# Substitutions in a nanobody against a DUF6894 domain protein

The target is a DUF6894 domain-containing protein from Paracoccaceae: MSARYYFHLVDSDNFIRDDFGALAIDLADAHRAAAEIIEEFKMEQAHRYNQWHDWKLVVTDDTEQFALILPLAD

The starting nanobody, numbered sequentially along its chain: QVQLVESGGGSVQAGGSLRLSCAASGTTSSVKTYGWFRQAPGKEREGVAALSLVKGVTYYADSVKGRFTVSLDNAKNTVYLQMNSLKPEDTALYYCAATTGASFLSAPPEFMDYWGQGTQVTVSA

The two are predicted to dock like this:
């Protein structure tokens, strides 16, 4: 059964909110989606920001509970 | 450079409909995502709808899903937001935005490169 997850980018000073979310089949699918989002950000957006290495991707479910917290830097 | 000009805002009673237009000009062939955002007084700007040209999909906030539709007329370089079944809580200044960068998210406002001036939508009870 799928659920909607929200993929936010955060650091100590900034919160980039995902207002739309995406459907994922389960938590493992949400984790795979999160990894793809991080790789896409590194390729397309990271050059615009000096301090993105300190950012995390925070994945929440539709009850606003944290499902995953993934650092952008390896 | 891309210029965006919104139009079509106005006042309407709850249950009514409006269609917003966003005319895009300049280097529009480089745009990868168009988005509609709104901001009510005293609130943070929030995403309403987005159209990814790269992925060929549309995205909607839960609060507008089923009521609003985003579309693009390529011949006119104009993005539309059809708003049906309007509610007083839809009252806000509506902005069109665009980015030339691909986004991991459909359209967070922080990643938008170009913004319109906004058009006011007021929905009375």
């Amino acid at each position: 059964m799928s659920a909607r997850y929200y993929f936010h980018l955060v650091d100590s000073d900034n919160f980039i909110r995902d207002d739309f979310g995406a459907l994922a089949i389960d938590l493992a699918d949400a984790h795979r989606a999160a990894a793809e989002i991080i790789e896409e950000f590194k390729m397309e957006q990271a050059h615009r920001y000096n301090q993105w290495h300190d950012w995390k991707l925070v994945v929440t479910d539709d009850t606003e509970q944290f499902a995953l917290i993934l650092p952008l830097a390896d | 450079q891309v210029q965006l000009v919104e139009s079509g805002g106005g006042s309407v009673q709850a249950g009514g409909s409006l269609r917003l237009s966003c005319a895009a000009s300049g280097t529009t062939s480089s745009v990868k995502t168009y988005g509609w955002f709104r901001q009510a007084p005293g609130k943070e700007r929030e995403g309403v709808a987005a159209l990814s040209l790269v992925k060929g999909v549309t995205y909607y906030a839960d609060s507008v899903k089923g009521r609003f539709t985003v579309s693009l007329d390529n011949a006119k370089n104009t993005v539309y937001l059809q708003m049906n079944s309007l509610k007083p809580e839809d009252t806000a200044l509506y902005y069109c935005a665009a980015t030339t960068g691909a986004s991991f998210l459909s359209a967070p406002p922080e990643f938008m490169d170009y913004w319109g001036q906004g058009t006011q939508v007021t929905v009375s009870a």

Every structure and binding effect described here is predicted by computation, not measured.

Candidate 1. What E110R and F111M produce in CDR3 of the nanobody is weaker predicted binding. Neither this candidate nor the starting design settles into a reliable position on the target, so contacts cannot explain the difference. The starting design remains the reference, the design on which the next candidate is built and against which it is judged.

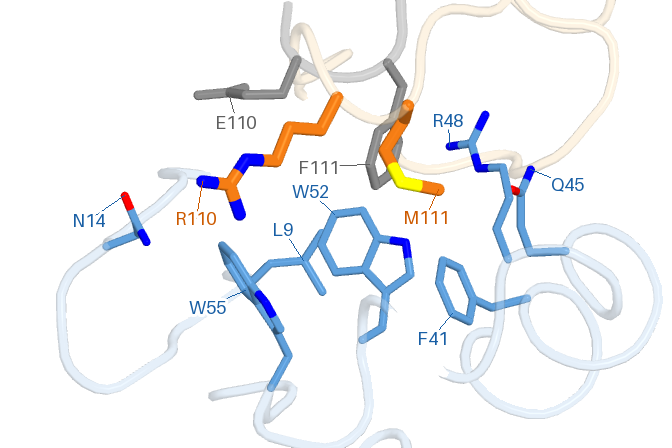
E110R and F111M near target residues L9, N14, F41 and W52, with old side chains in gray, new ones in orange and target residues in blue. The close-ups each come from a single predicted structure, whose polar contacts are dashed; the text goes by what most predictions agree on, which may be fewer bonds.

Candidate 2. With F104W and P108L, both in CDR3, the nanobody is predicted to bind more strongly than the reference. A well-defined complex now appears. W104 lies against the target's F7, D18, F20, G21 and I37, and its backbone hydrogen-bonds to target E40, while L108 rests on target I16 and D18. The larger nonpolar side chains plausibly anchor the loop, though their contributions cannot be separated. This candidate becomes the reference.

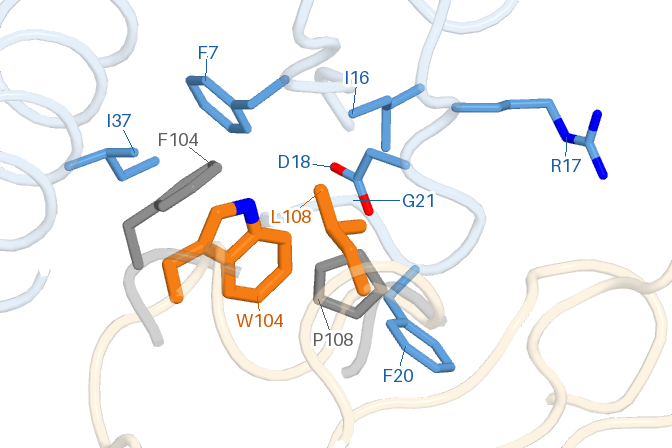
F104W and P108L with target residues F7, I16, D18, F20, G21 and I37.

Candidate 3. Following Y59W in CDR2 and F111Y in CDR3, the target is expected to be bound far worse than by the reference. The model no longer places the nanobody reliably. In the reference, Y59 meets target F20, and F111 sits among target L9, F41 and W52. A hydroxyl may be costly to bury in that hydrophobic cluster, or tryptophan may be too bulky at 59. Both substitutions are dropped.

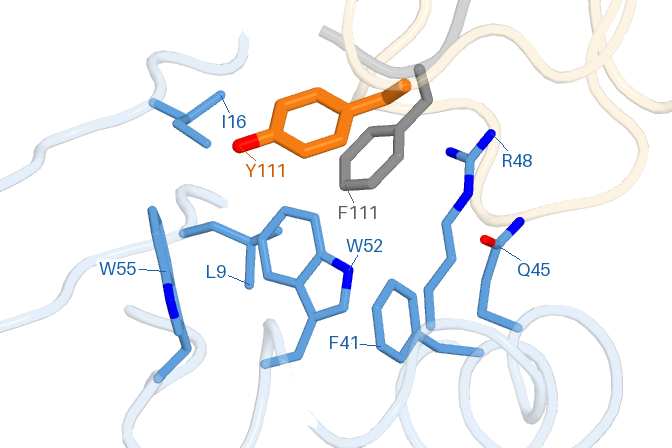
F111Y with target residues L9, I16, F41 and W52.

Candidate 4. W104Y and E110R produce much tighter predicted binding. Y104 gives up tryptophan's contact with target F20 but keeps those with F7, D18 and I37 and the backbone bond to E40. It also adds hydrogen bonds to target D18 and the backbone of G21, suggesting that this site suits a ring with a polar tip. R110 touches target I16 as glutamate did, and its positive charge may better suit this acidic target. Nearby, L105 gains contact with target L57, L108 with F20, and F111 with I16. Neither substitution can take sole credit, and both enter the new reference.

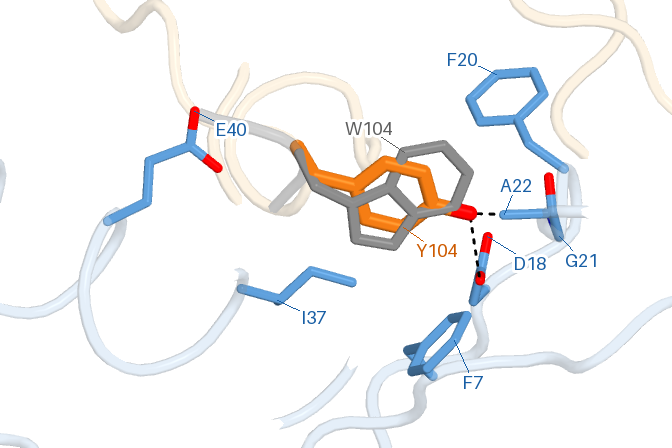
W104Y with target residues F7, D18, F20, G21, I37 and E40.

Candidate 5. The variant carrying A102S and L108M in CDR3 binds much less strongly than the reference in the model. Residue 102 keeps its backbone hydrogen bond to target E44, and serine adds no new contact. M108 still touches target I16 and D18 but loses F20, and Y104 loses its backbone bond to target E40. A small shift in the seating of the loop could account for both losses. The reference is unchanged.

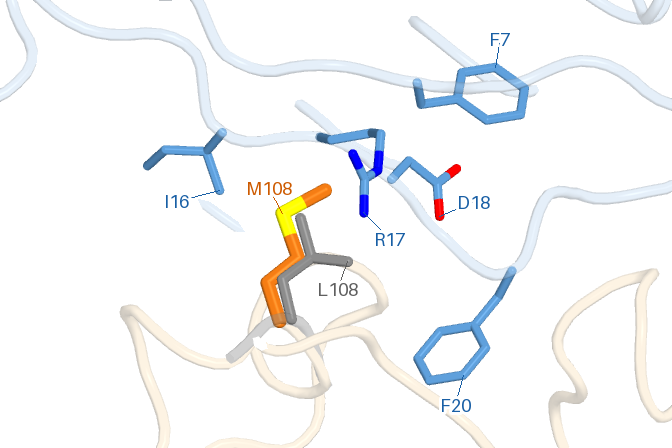
L108M with target residues F7, I16, R17, D18 and F20.

Candidate 6. Following A102S and A107L, the target should, by prediction, be bound far worse. No dependable binding arrangement emerges. In the reference, A102 bonds to target E44 through its backbone and A107 only grazes target F20, which does not mean there is room for leucine. A102S has now appeared in two large setbacks and so is suspect, although it has a partner each time. Both alanines stay.

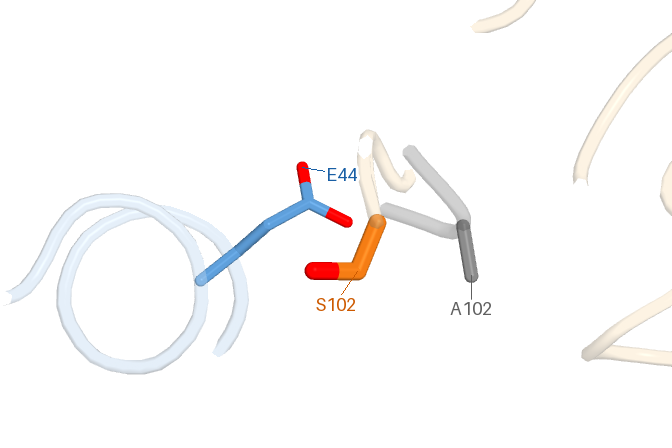
A102S beside target E44, with the variant superimposed on the reference pose.

Candidate 7. What L105F and S106Q produce is far weaker predicted binding. The position of the nanobody becomes uncertain. In the reference, L105 nestles among target L9, I37, F41 and L57, and S106 hydrogen-bonds to target E44. A rigid ring may not fit where leucine does, and the longer glutamine may overshoot a partner that serine reaches. Neither is kept.

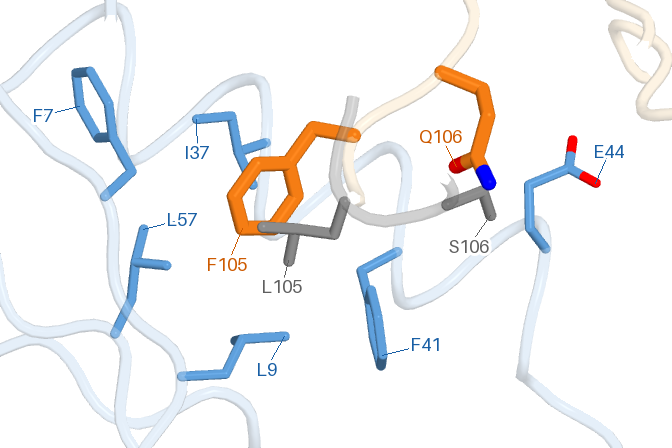
L105F and S106Q with target residues F7, L9, I37, F41, E44 and L57.

Candidate 8. With S103T and Y104D, the nanobody is computed to bind much less strongly than the reference. Again no clear complex forms. The original S103 rests on target E40 and makes two hydrogen bonds to target E44, one through its backbone, an arrangement that an added methyl could disturb. Aspartate at 104 removes the ring that covers target F7 and I37 and would bring a negative charge near target D18. The reference stands.

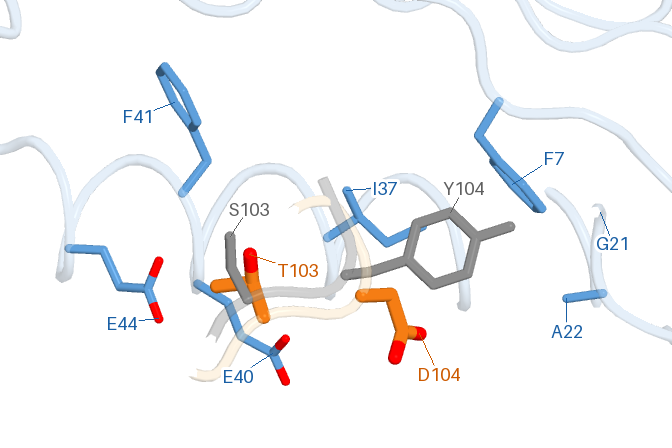
S103T and Y104D with target residues F7, G21, I37, E40, F41 and E44.

Candidate 9. Following Y104R and F111M, the target is expected to be bound worse than by the reference. R104 forms a salt bridge with target D18 and retains the contacts with G21, I37 and E40, but loses F7. M111 holds target F41 and W52 while losing L9 and I16. Elsewhere, S103 gains contact with target F41 and R110 a hydrogen bond to target N14, but L108 leaves target F20 and the nanobody's E46 approaches the like-charged target D19. The new polar contacts apparently do not make up for the lost packing and added repulsion, and the pair is discarded.

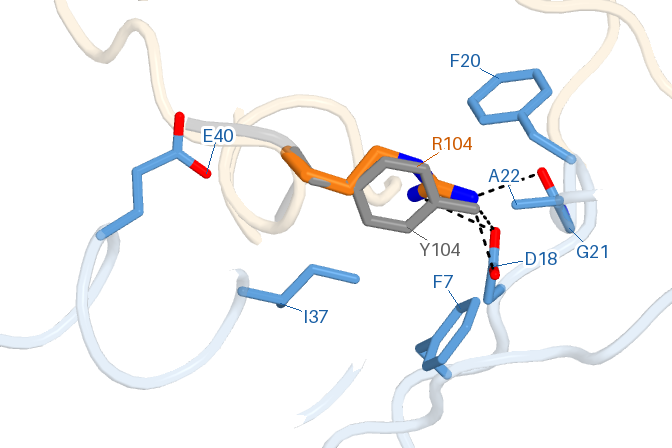
Y104R with target residues F7, D18, F20, G21, I37 and E40.

Candidate 10. K55H in CDR2 and S103R in CDR3 produce much weaker predicted binding. The model finds no convincing placement. In the reference, K55 forms a salt bridge with target E40, which the shorter, mostly neutral histidine is unlikely to preserve. Arginine at 103 might seem a match for target E40 and E44, but it is probably too long for a site where serine already bonds at close range. Neither substitution goes forward.

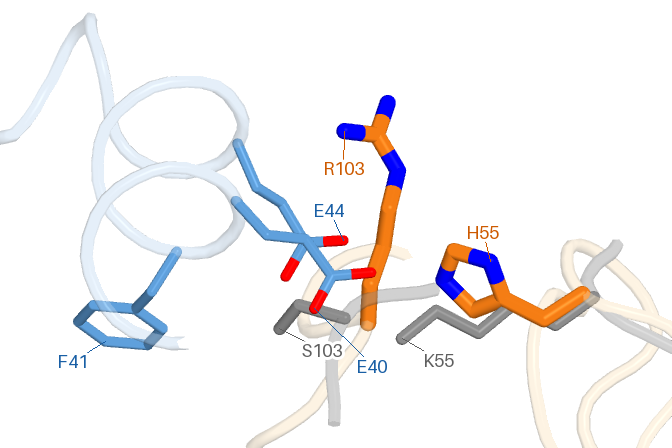
K55H and S103R with target residues E40, F41 and E44, the variant superimposed on the reference pose.

Candidate 11. The S103L and L105F variant is predicted to bind far less strongly than the reference. Its orientation on the target is unresolved. Leucine at 103 has no hydroxyl to offer target E44, and phenylalanine at 105 may again crowd the hollow formed by target L9, I37, F41 and L57. Both candidates containing L105F fare very poorly, though neither tests it alone. The reference is retained.

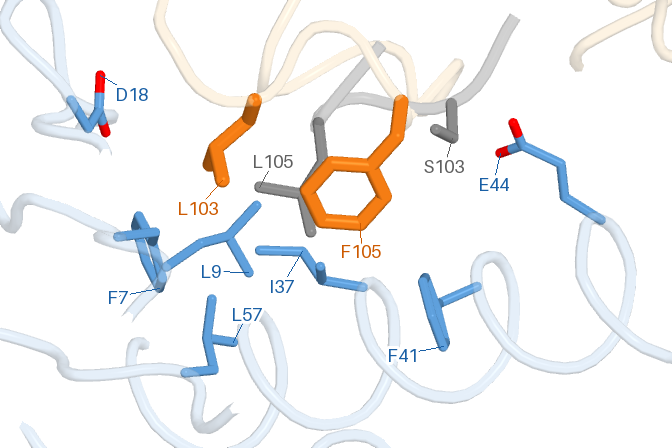
S103L and L105F with target residues F7, L9, I37, F41, E44 and L57.

Candidate 12. Following S103K and F111M, the target is bound far worse in the prediction. No trustworthy complex remains. Lysine replaces serine's short link to target E44 with a long, flexible chain, and methionine removes the ring between target L9, I16, F41 and W52. Because candidate 9 still forms a defined complex with F111M, lysine is the likelier source of the disruption, though the backgrounds differ. Both are set aside.

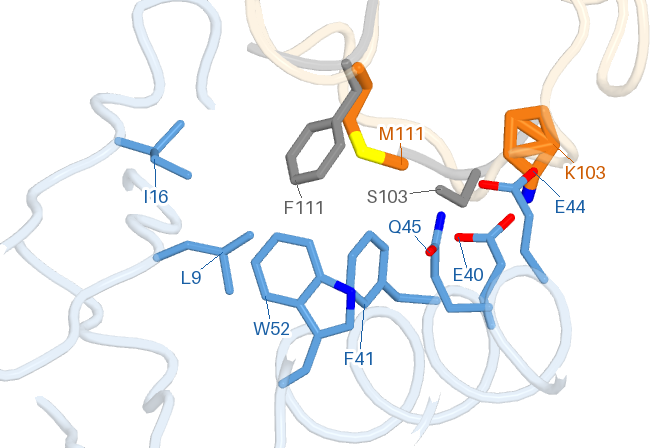
S103K and F111M with target residues L9, I16, E40, F41, E44 and W52, the variant superimposed on the reference pose.

Candidate 13. What S52N in CDR2 and P109A in CDR3 produce is tighter predicted binding. Neither position makes a lasting contact with the target before or after the change. Instead, A107 now sits firmly against target F20, while L108 loses target I16. Removing proline may let the loop settle differently, but the contacts do not clearly explain the gain or assign it to either substitution. This candidate becomes the reference.

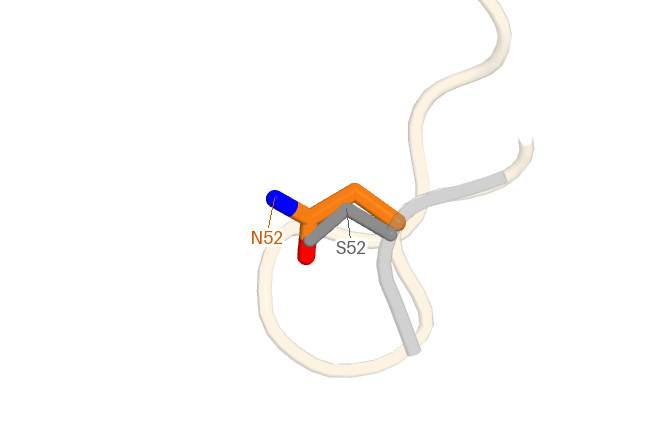
S52N, with no target residue near enough to be drawn.

Candidate 14. With A50S in CDR2 and S103T in CDR3, the nanobody is expected to bind much less strongly than the reference. A50 lies against target F20, whereas the more polar S50 only brushes it. T103 touches target E40 and E44 but loses both of serine's hydrogen bonds to E44, and F111 loses target I16. A hydroxyl alone thus seems insufficient at 103, perhaps because threonine's branch alters the local geometry. Neither change is adopted.

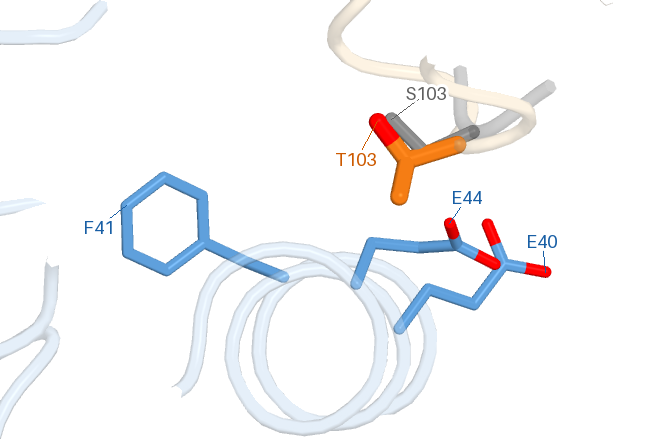
S103T with target residues E40, F41 and E44.

Candidate 15. Following S103A and F111S, the target is predicted to be bound far worse. The nanobody has no well-supported position. Alanine is small enough for 103 but cannot make a side-chain hydrogen bond to target E44. Serine at 111 is too short and polar to replace a ring that touches target L9, I16, F41 and W52. Either loss could be responsible, and the reference stays.

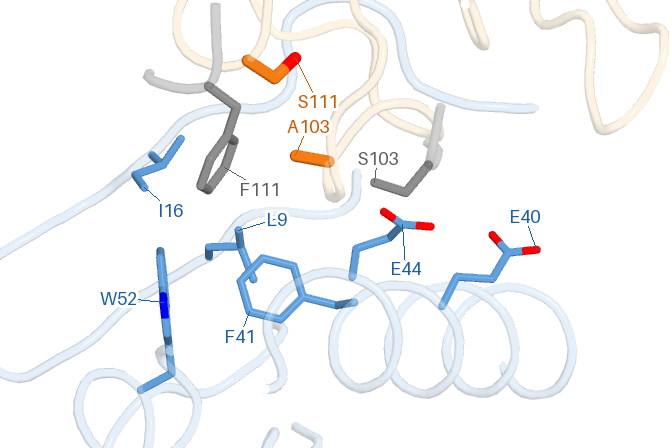
S103A and F111S with target residues L9, I16, E40, F41, E44 and W52.

Candidate 16. Y104F and L105I produce far weaker predicted binding. F104 still lies against target F7, D18, G21 and I37, but without the hydroxyl the hydrogen bonds to D18 and G21 vanish, and the backbone bond to E40 goes too. I105 keeps target L9, I37 and F41 but no longer reaches L57. These conservative changes suggest that tyrosine's polar tip, leucine's reach or both matter greatly. Neither is kept.

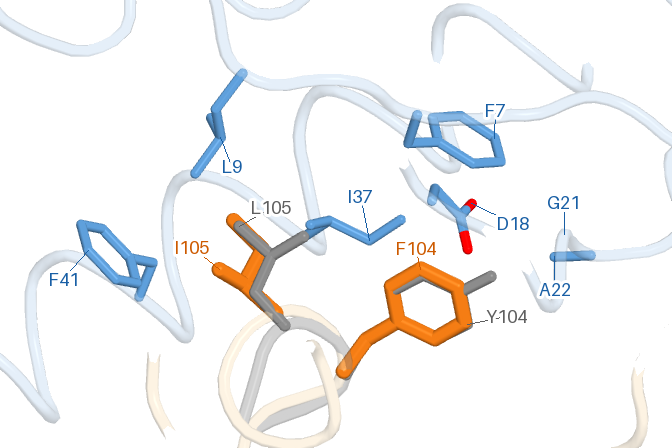
Y104F and L105I with target residues F7, L9, D18, G21, I37 and F41.

The best design is candidate 13, which differs from the start by S52N, F104Y, P108L, P109A and E110R. It has a confidently modelled interface and is predicted to bind far better than the starting nanobody.

Its sequence is: QVQLVESGGGSVQAGGSLRLSCAASGTTSSVKTYGWFRQAPGKEREGVAALNLVKGVTYYADSVKGRFTVSLDNAKNTVYLQMNSLKPEDTALYYCAATTGASYLSALARFMDYWGQGTQVTVSA

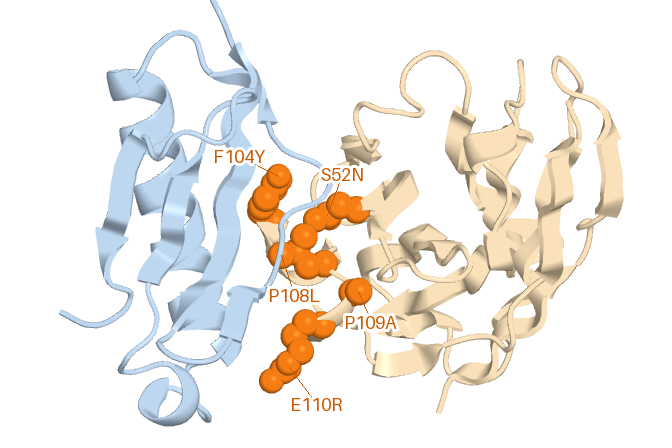
The whole final complex, with the target in pale blue, the nanobody in pale orange and side chains that differ from the start as orange spheres.

For this target, the predictions favor a CDR3 that combines close hydrophobic packing with precise hydrogen bonds. Position 104 is best served by tyrosine, which covers target F7 and I37 while bonding to D18 and G21. Leucine at 105 and phenylalanine at 111 fill the nonpolar surface around target L9 and F41, reaching L57 and W52 respectively. Small residues, A102, S103 and S106, hydrogen-bond to target E44. The nanobody's A50, Y59, A107 and L108 gather around target F20, and R110 rests on target I16.

Supporting salt bridges join nanobody K55 to target E40, nanobody E44 to target R17, and nanobody D62 to target R4, although nanobody K65 also lies near that arginine. The backbones of framework residues R45 and G47 bond to target R17 and D19.

Since all substitutions come in pairs, the cautions for single positions are inferences. The predictions argue against replacing S103, removing the ring or hydroxyl at 104, reshaping L105, or making 111 smaller or more polar. They also discourage enlarging the small residues at 50, 102, 106 and 107, and adding positive charge at the expense of a close fit.